The target is a bacterial peptide deformylase, with the sequence: MAILPICKYPDPVLAEKCAEIDRVDDELRRLAQDMIDTMYDAPGVGLAAPQVGRAIRMVVVDTAEDDKRGTPMVLINPRVVAKRGQLVWDEACLSVPDYRADVVRASEVVVEAGDLEGNDLRIEAEGLTAVCLQHEIDHLDGVLFLDHISSLKRAMYRKRRLKQLRRDGQ

The starting binder is a 116-residue nanobody, with the sequence: QVQLQESGGGLVQAGGSLRLSCVASGRISSIALGVWFRQAPGKERKFVAAITRSATNYAESVKGRFTISRDNAKNTVHLQMNSLKPEDTAVYYCHSGFEDTSGYYWGKGTQVTVSS

Co-folded model of the target and the binder:
């Protein structure tokens, strides 16, 4: 088990369209476990493979409360196949430091994916879990929650982030 | 660091009202997100209502009966629950995020019991 470094905006891997996963092997299972451990350590309710530098279509999600956390979903090649409704939700991202914003999402989604054992999954989600799934699947297409807010707010954050990186010698 | 404390739960007859409060303590700025969830015995935790900077959202089962609000001066999120039904019986949990923190926090819950 390892805690993986989290890639931060504007790291190019976060803008990549991730590759489909053709087979699940032991290397992928180890990566999935490391992503789970990294998500819990951060802490977060979701993590996508590009956030740990791997441009592949895998996400991990656990939106349960603290005393019931420990049963994460691992989703291989997830796709949103249906959307219903709207809600406005405050979003933050481990890859977007020191920023949060209101984002409009579908309030209900249906996601189809594979699991680590090769089973087909169909997940109907609402509320926080629906938001989390949309957020994490966006990462697989190189989309950050920043891409859902006004261009002015996004530009202001980018300017601030680049100034911070220069100050920190990065 | 940040702690959330729910209050206002209790026993009430069907058709009655309760007002829940969730007070945040610690080094925090203002509420970015306030959420109420509930969990009935043997059931999974369910979304009830949320308040953001610009919007409120409600589960369909509570629309028109429950109202979420916030008081940023006191770092408090409220849930006004009217026309209560036995189906509303649950432990109600507060879940919040703040402008100057990166995390989300859970309260320990407050019991609401609606008798018929």
């Amino acid at each position: 088990m390892a805690i993986l470094p989290i890639c931060k905006y504007p790291d190019p891997v976060l803008a990549e369209k991730c590759a489909e996963i053709d087979r699940v092997d032991d290397e992928l299972r180890r990566l999935a476990q490391d992503m789970i451990d990294t998500m819990y350590d951060a802490p977060g309710v979701g993590l996508a493979a590009p956030q740990v530098g791997r441009a592949i279509r895998m996400v991990v999600v656990d939106t349960a409360e603290d005393d019931k956390r420990g049963t994460p979903m691992v989703l291989i090649n997830p796709r949103v196949v249906a959307k219903r409704g709207q809600l406005v939700w405050d979003e933050a991202c481990l890859s977007v430091p020191d920023y949060r914003a209101d984002v409009v999402r579908a309030s209900e989604v249906v996601v189809e994916a594979g699991d680590l054992e090769g089973n087909d999954l169909r997940i109907e989600a609402e509320g926080l879990t629906a938001v989390c799934l949309q957020h994490e699947i966006d990462h697989l297409d190189g989309v950050l929650f920043l891409d859902h807010i006004s261009s002015l707010k996004r530009a202001m954050y980018r300017k601030r982030r680049l100034k911070q990186l220069r100050r920190d010698g990065q | 660091q940040v702690q959330l404390q729910e209050s206002g739960g209790g026993l009430v007859q069907a058709g009655g009202s309760l007002r829940l409060s969730c007070v945040a303590s610690g080094r925090i700025s203002s509420i970015a997100l306030g959420v109420w969830f509930r969990q009935a015995p043997g059931k999974e935790r369910k979304f009830v209502a949320a308040i953001t900077r610009s919007a409120t959202n409600y589960a369909e089962s509570v629309k028109g009966r429950f109202t979420i609000s916030r008081d940023n001066a006191k770092n408090t999120v409220h849930l006004q629950m009217n026309s209560l039904k036995p189906e509303d019986t649950a432990v109600y949990y507060c879940h919040s995020g703040f402008e100057d923190t990166s995390g989300y926090y859970w309260g320990k819950g407050t019991q609401v019991t609606v008798s018929s």

Residues are numbered sequentially along each chain, without an antibody scheme. All structures and outcomes described here are computed, and remain plausible predictions that no measurement has verified.

The site centres on two strands of the target, Leu87 to Asp90 and Ala101 to Asp102, and on the adjoining loop residue Arg100. The binder surrounds the target's Trp89 with Leu33 and Val35 of CDR1, framework Phe47, and Ala50 and Thr52 of CDR2. Also in CDR2, Arg53 forms salt bridges with target Asp90 and Asp102, while Thr52 and Ser54 hydrogen-bond to the latter. CDR3 meets target Arg100 through Thr101 and Tyr104, and framework Arg45 and Trp106 lie against target Glu65. Each variant is built on, and compared with, the best design so far, called the reference.

When F98I+S102N is put into the binder, predicted affinity for the target rises. Binder position 98 only grazes target Arg100, whether it holds Phe or Ile. At position 102, a serine with little contact becomes an asparagine that hydrogen-bonds to the backbone of target Cys93, Val96 and Asp98 and rests against Pro97. Binder Ala32 and Gly103 also gain contacts with target Arg100, while Tyr104 loses a hydrogen bond to target Asp90. The longer reach of the amide may help, although the two edits cannot be separated. This variant becomes the reference.

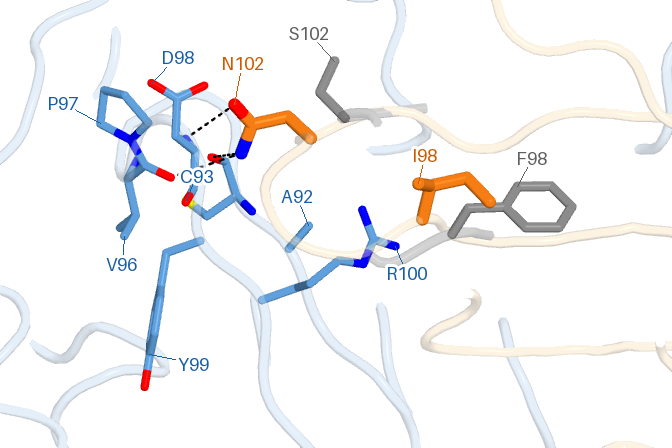
F98I+S102N, with old side chains in gray, new ones in orange, and target residues including Cys93, Val96, Asp98 and Arg100 in blue. Throughout, dashed lines are the polar contacts of just the one model drawn; a bond that most other predictions lack is treated as absent in the text.

With I98Q+T101D swapped in, the nanobody ends up a far weaker binder in prediction. Binder Thr101 had made a backbone hydrogen bond to target Arg100, and an aspartate might seem a good partner for that arginine. However, the variant cannot be placed reliably on the target, so no new contacts are available to explain the loss.

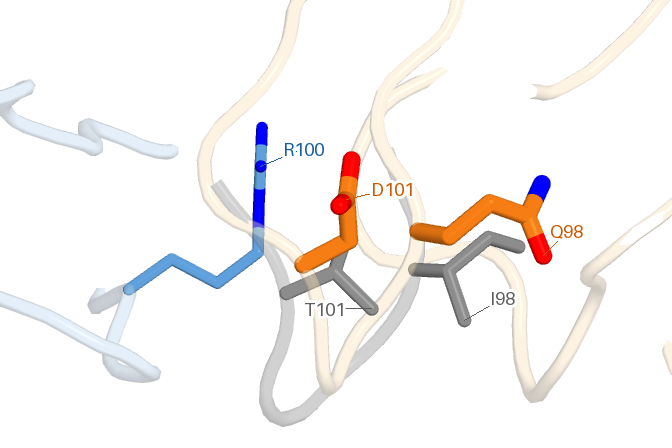
I98Q+T101D beside target Arg100.

Owing to R53K+S54T+G97Y, the modelled complex weakens greatly and has no well-defined arrangement. In the reference, binder Arg53 bridges target Asp90 and Asp102, and Ser54 hydrogen-bonds to the latter. Lysine keeps the charge but lacks the broad guanidinium group suited to spanning two carboxylates. The bulk added at binder positions 54 and 97 could also be responsible.

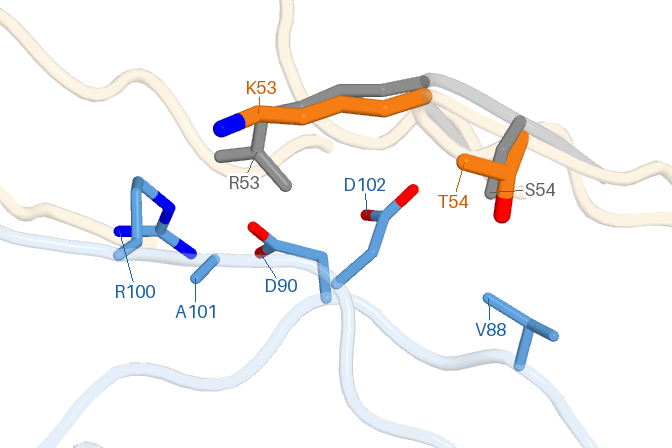
R53K and S54T laid onto the reference pose, near target Asp90, Arg100 and Asp102.

Given R53Y+G103R+Y104H, the variant is expected to fall far short of the reference in binding, and its position on the target is uncertain. Tyrosine cannot supply the salt bridges of binder Arg53. Binder Gly103 and Tyr104 had both contacted target Arg100, so a new arginine there may add charge repulsion.

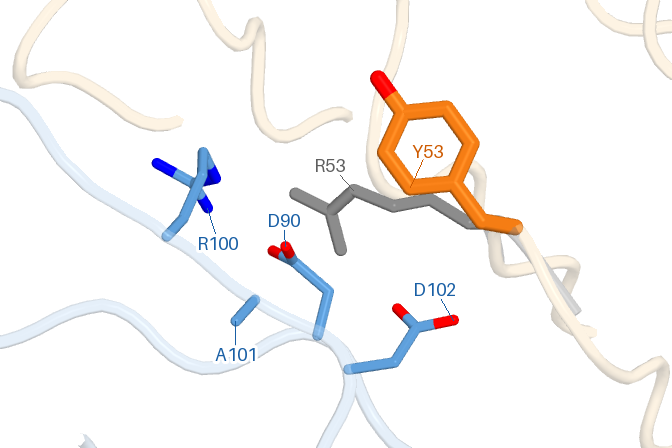
R53Y overlaid on the reference pose, with target Asp90, Arg100, Ala101 and Asp102.

A55P+I98W+Y104M in the binder is expected to lower affinity sharply, with no dependable binding geometry. Methionine lacks the hydroxyl of binder Tyr104, a residue that had hydrogen-bonded to target Arg100 and the Asp90 backbone. Proline also constrains CDR2 where Ala55 met target Val88, and tryptophan enlarges a position with little contact. Any of these could contribute.

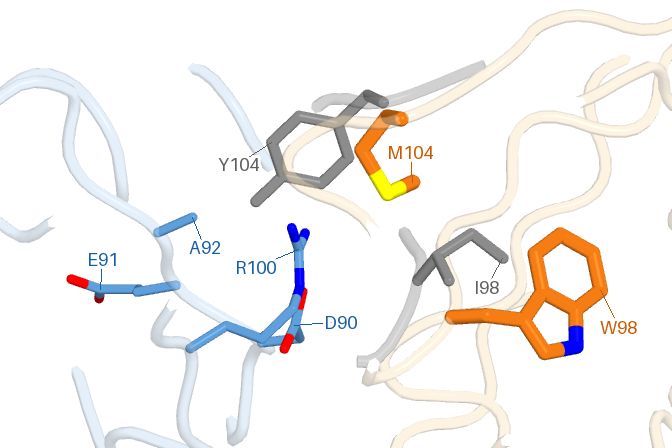
Y104M and I98W placed on the reference pose, near target Asp90, Glu91, Ala92 and Arg100.

Carrying A32P+V35P+D100E, the computed complex appears much less stable than the reference and has no clear orientation. Binder Ala32 had rested on target Arg100, Val35 had touched target Trp89, and Asp100 had formed a salt bridge with Arg160 in a target helix. The prolines remove backbone hydrogen-bond donors and may distort CDR1, while glutamate keeps the charge but changes its reach.

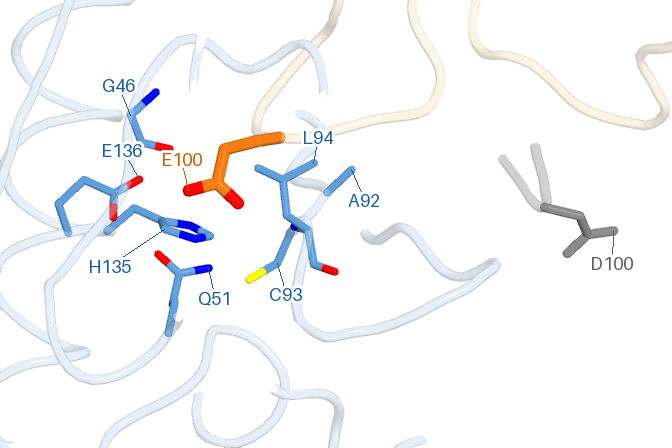
D100E laid onto the reference pose, with target residues including Cys93, Leu94, His135 and Glu136.

When A50M+S54H is introduced, predicted affinity falls steeply, and no credible complex emerges. Both edits enlarge small binder residues already in contact with the target, Ala50 with Trp89 and Ser54 with Asp102. Crowding along these strands is a reasonable inference.

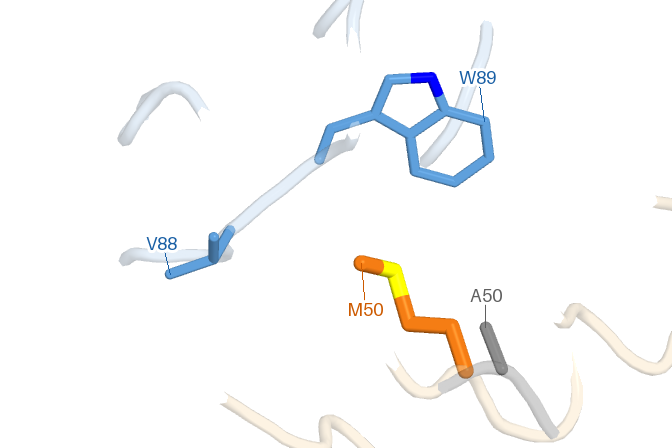
A50M beside target Val88 and Trp89.

Swapping in I98R+Y104N leaves a binder predicted to be far weaker, with no settled position on the target. Asparagine is probably too short to reproduce the contacts of binder Tyr104 with target Asp90 and Arg100. The new arginine may also bring a positive charge too near that same Arg100.

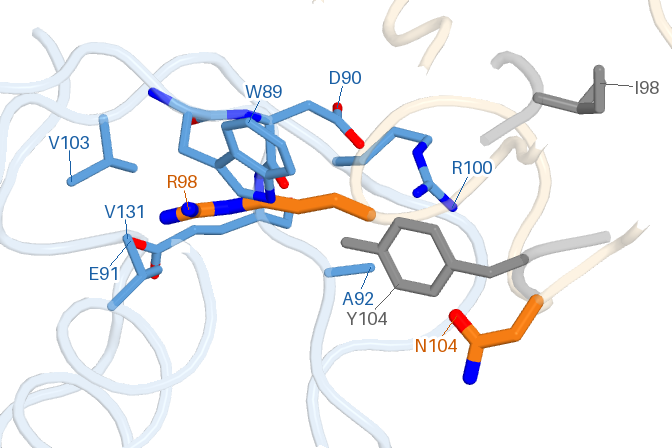
I98R+Y104N overlaid on the reference pose, with target residues including Trp89, Asp90 and Arg100.

Owing to D100G+T101S+N102S, the complex is predicted to weaken. Binder Gly100 gives up the salt bridge to target Arg160 and merely brushes Asp98. Binder Ser102 loses the asparagine's hydrogen bonds to the target loop, whereas Ser101 preserves the backbone bond to target Arg100. Either loss of polar contact could account for the decline, and the reference is retained.

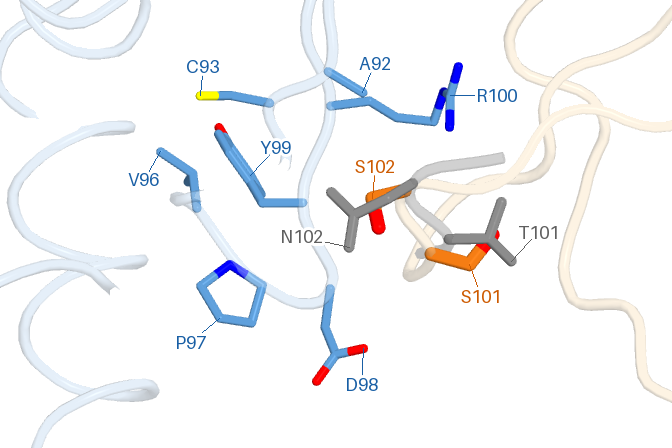
T101S and N102S beside target loop residues including Cys93, Val96, Asp98 and Arg100.

Given A32T+I98Y, the variant is expected to bind much less well than the reference, and its placement is unresolved. Binder Ala32 had lain against target Arg100, with Ile98 at the margin of the same side chain. Larger, more polar residues may disturb the fit around this arginine.

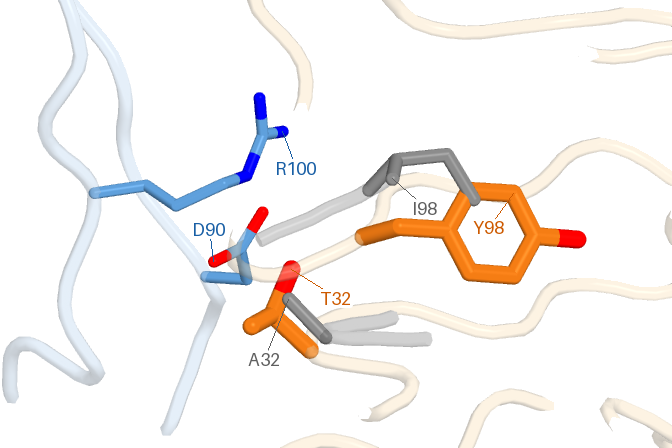
A32T+I98Y placed on the reference pose, near target Asp90 and Arg100.

A50Y+D100V in the binder is expected to reduce affinity greatly, leaving no trustworthy arrangement of the two proteins. Tyrosine puts a large ring where a methyl group had met target Trp89, and valine cannot form the salt bridge with target Arg160. Both crowding and lost charge pairing are plausible causes.

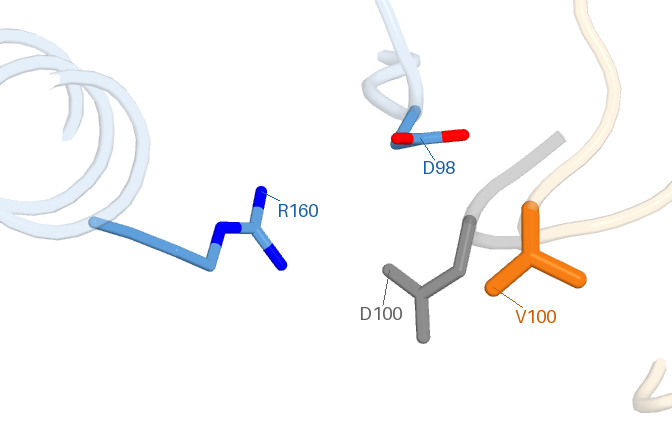
D100V with target Asp98 and Arg160.

Carrying L33F+T101S+N102S, the modelled complex appears more stable than the reference. Binder Leu33 had touched target Trp89 and Asp90, whereas Phe33 lies against Asp90 alone. Binder Ser101 keeps the backbone bond to target Arg100, but Ser102 again loses the bonds to the target loop. Binder Tyr104 also loses its hydrogen bonds, and Asn57 its packing against target Leu87. These contacts do not explain the gain.

The same two serines accompanied a decline when combined with D100G, which suggests that Phe33 helps, that binder Asp100 matters, or both. The hydrogen bonds of Asn102 are evidently dispensable in this setting. This variant becomes the reference, carrying F98I forward and restoring the original Ser102.

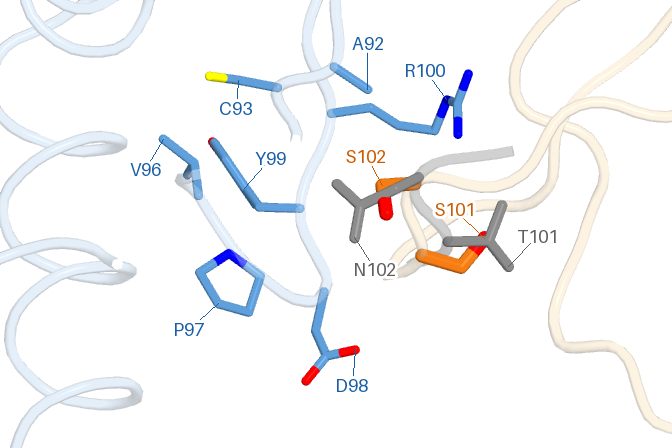
T101S and N102S with target residues including Ala92, Cys93, Pro97 and Arg100.

When T52N+A55F is put into this reference, computed affinity falls sharply. Binder Thr52 had both touched target Trp89 and hydrogen-bonded to Asp102. Asn52 instead bonds to the backbone of target Val88 and only rests against Asp102, while Phe55 keeps the alanine's contact with Val88. Binder Ala50 loses its contact with Trp89, and Ser54 its backbone bond to Asp102, suggesting that CDR2 has shifted on the target strands.

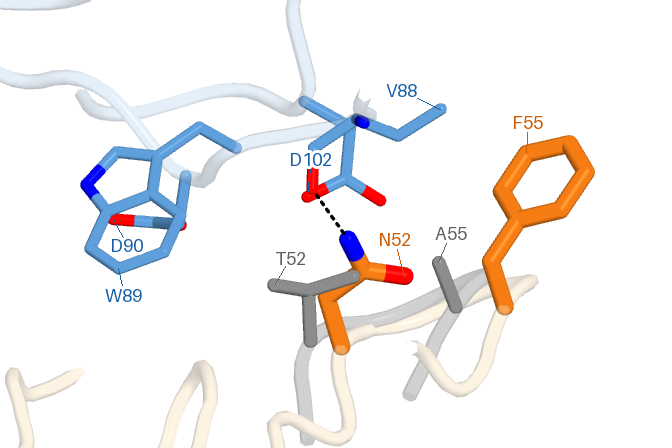
T52N+A55F with target Val88, Trp89, Asp90 and Asp102.

With A55G+N57W swapped in, the nanobody is predicted to end up a much weaker binder, without a reliable pose. Glycine removes the methyl group that met target Val88 and may loosen the loop. Binder Asn57 had only skimmed target Leu87, Val88 and Trp89, but light contact need not mean there is room for an indole ring.

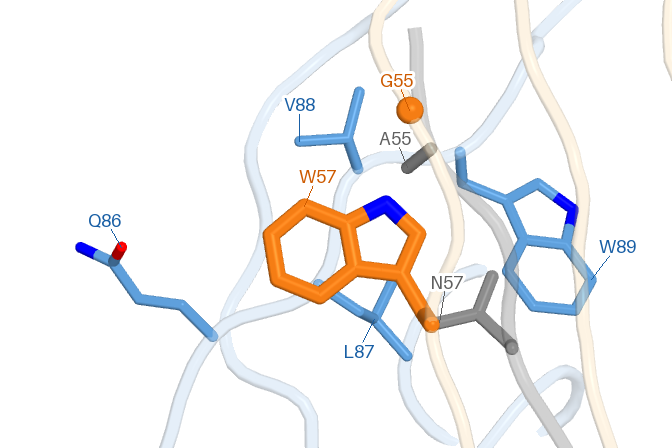
A55G+N57W along target Gln86 to Trp89.

Owing to F33Y+D100E+S102P, the predicted complex weakens greatly. Binder Tyr33 lies against target Asp90 as phenylalanine did, but Glu100 loses the salt bridge to target Arg160 despite its unchanged charge. Binder Pro102 makes little contact, Gly103 loses its backbone bond to target Arg100, and framework Glu44 parts from target Lys68. The longer acid or the rigid proline may have displaced CDR3, although a cost from the new hydroxyl cannot be excluded.

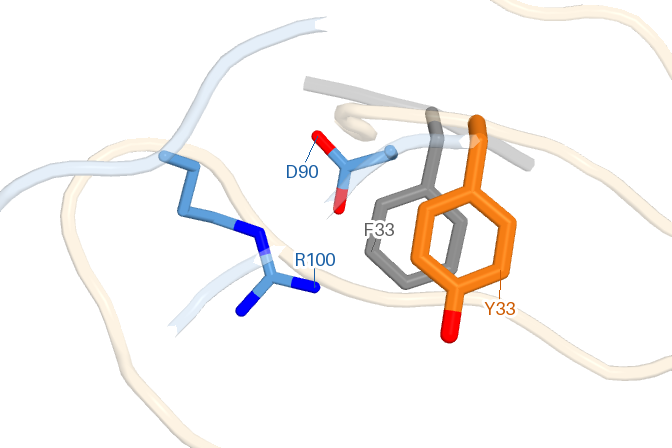
F33Y beside target Asp90 and Arg100.

Given T52L+S102P, the variant is expected to fall far below the reference in binding. Binder Leu52 contacts target Val88 and Trp89 but has no hydroxyl for Asp102, to which Ser54 also loses its backbone bond. Binder Pro102 now meets target Leu94, and Trp106 reaches target Asp66, while the contacts with target Arg160 and Lys68 disappear. The added packing apparently does not make up for the lost polar interactions.

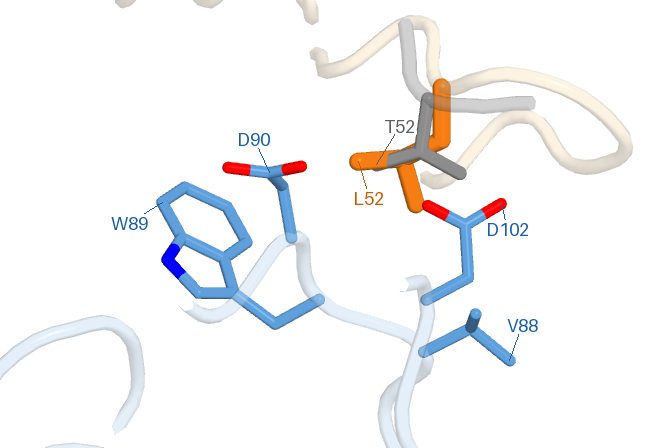
T52L with target Val88, Trp89, Asp90 and Asp102.

S54G+N57S in the binder is expected to lower affinity severely, and the binding mode becomes uncertain. Binder Ser54 had held target Asp102 through both backbone and side chain, whereas Asn57 had made only marginal contact. Loss of the hydroxyl and greater loop flexibility offer a likely explanation, though S54G is not tested alone.

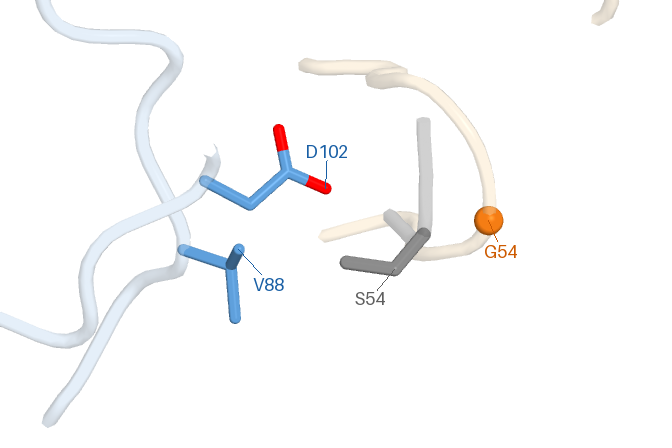
S54G near target Val88 and Asp102.

Carrying N57I+D100S, the computed complex appears far less stable than the reference and cannot be assigned a firm geometry. Serine removes the charge that paired with target Arg160, and isoleucine places a branched, nonpolar group beside the target strand at Leu87 to Trp89. Their separate effects are unknown.

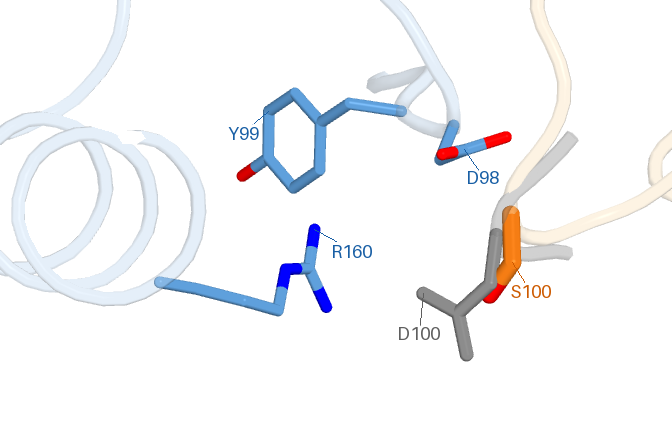
D100S with target Asp98, Tyr99 and Arg160.

The best design overall differs from the start by L33F+F98I+T101S, and has the sequence: QVQLQESGGGLVQAGGSLRLSCVASGRISSIAFGVWFRQAPGKERKFVAAITRSATNYAESVKGRFTISRDNAKNTVHLQMNSLKPEDTAVYYCHSGIEDSSGYYWGKGTQVTVSS

It is predicted to bind far better than the starting nanobody, with moderate confidence in the modelled interface.

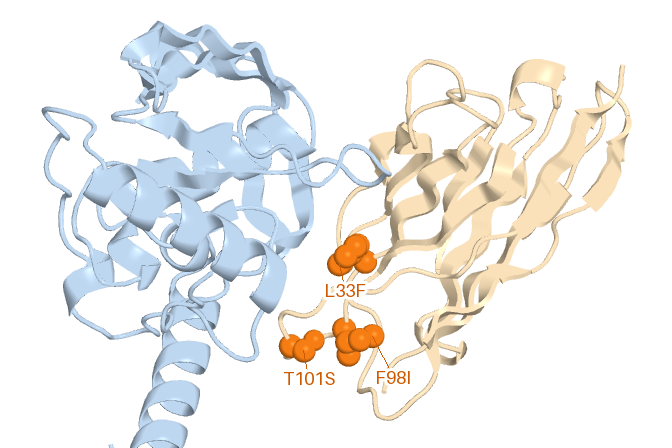
The whole final complex, with the target in pale blue, the binder in pale orange, and side chains that differ from the start as orange spheres.

The predictions favor a binder that fits closely around target Trp89 and satisfies the neighbouring acids. Binder Val35, Phe47, Ala50 and Thr52 supply the surface for the indole, with Ala55 against target Val88. Arginine at binder position 53 pairs with target Asp90 and Asp102, and small hydroxyl-bearing residues at 52 and 54 add hydrogen bonds to Asp102. Every variant that alters this CDR2 segment fares far worse.

Around target Arg100, the favored design has alanine at binder position 32 and backbone hydrogen bonds from Ser101 and Gly103, with threonine making the same bond at 101. The short acid of binder Asp100 reaches target Arg160. Binder Phe33 and Ile98 each belong to an improved variant, though their contacts do not show why, and position 102 accommodates serine or asparagine.

The predictions disfavor combinations that enlarge the small CDR2 residues, remove the partners of target Asp102, replace binder Asp100, introduce proline into the binding loops, or add positive charge near target Arg100. Because every variant carries several edits, these preferences are firmer for groups of residues than for any single position.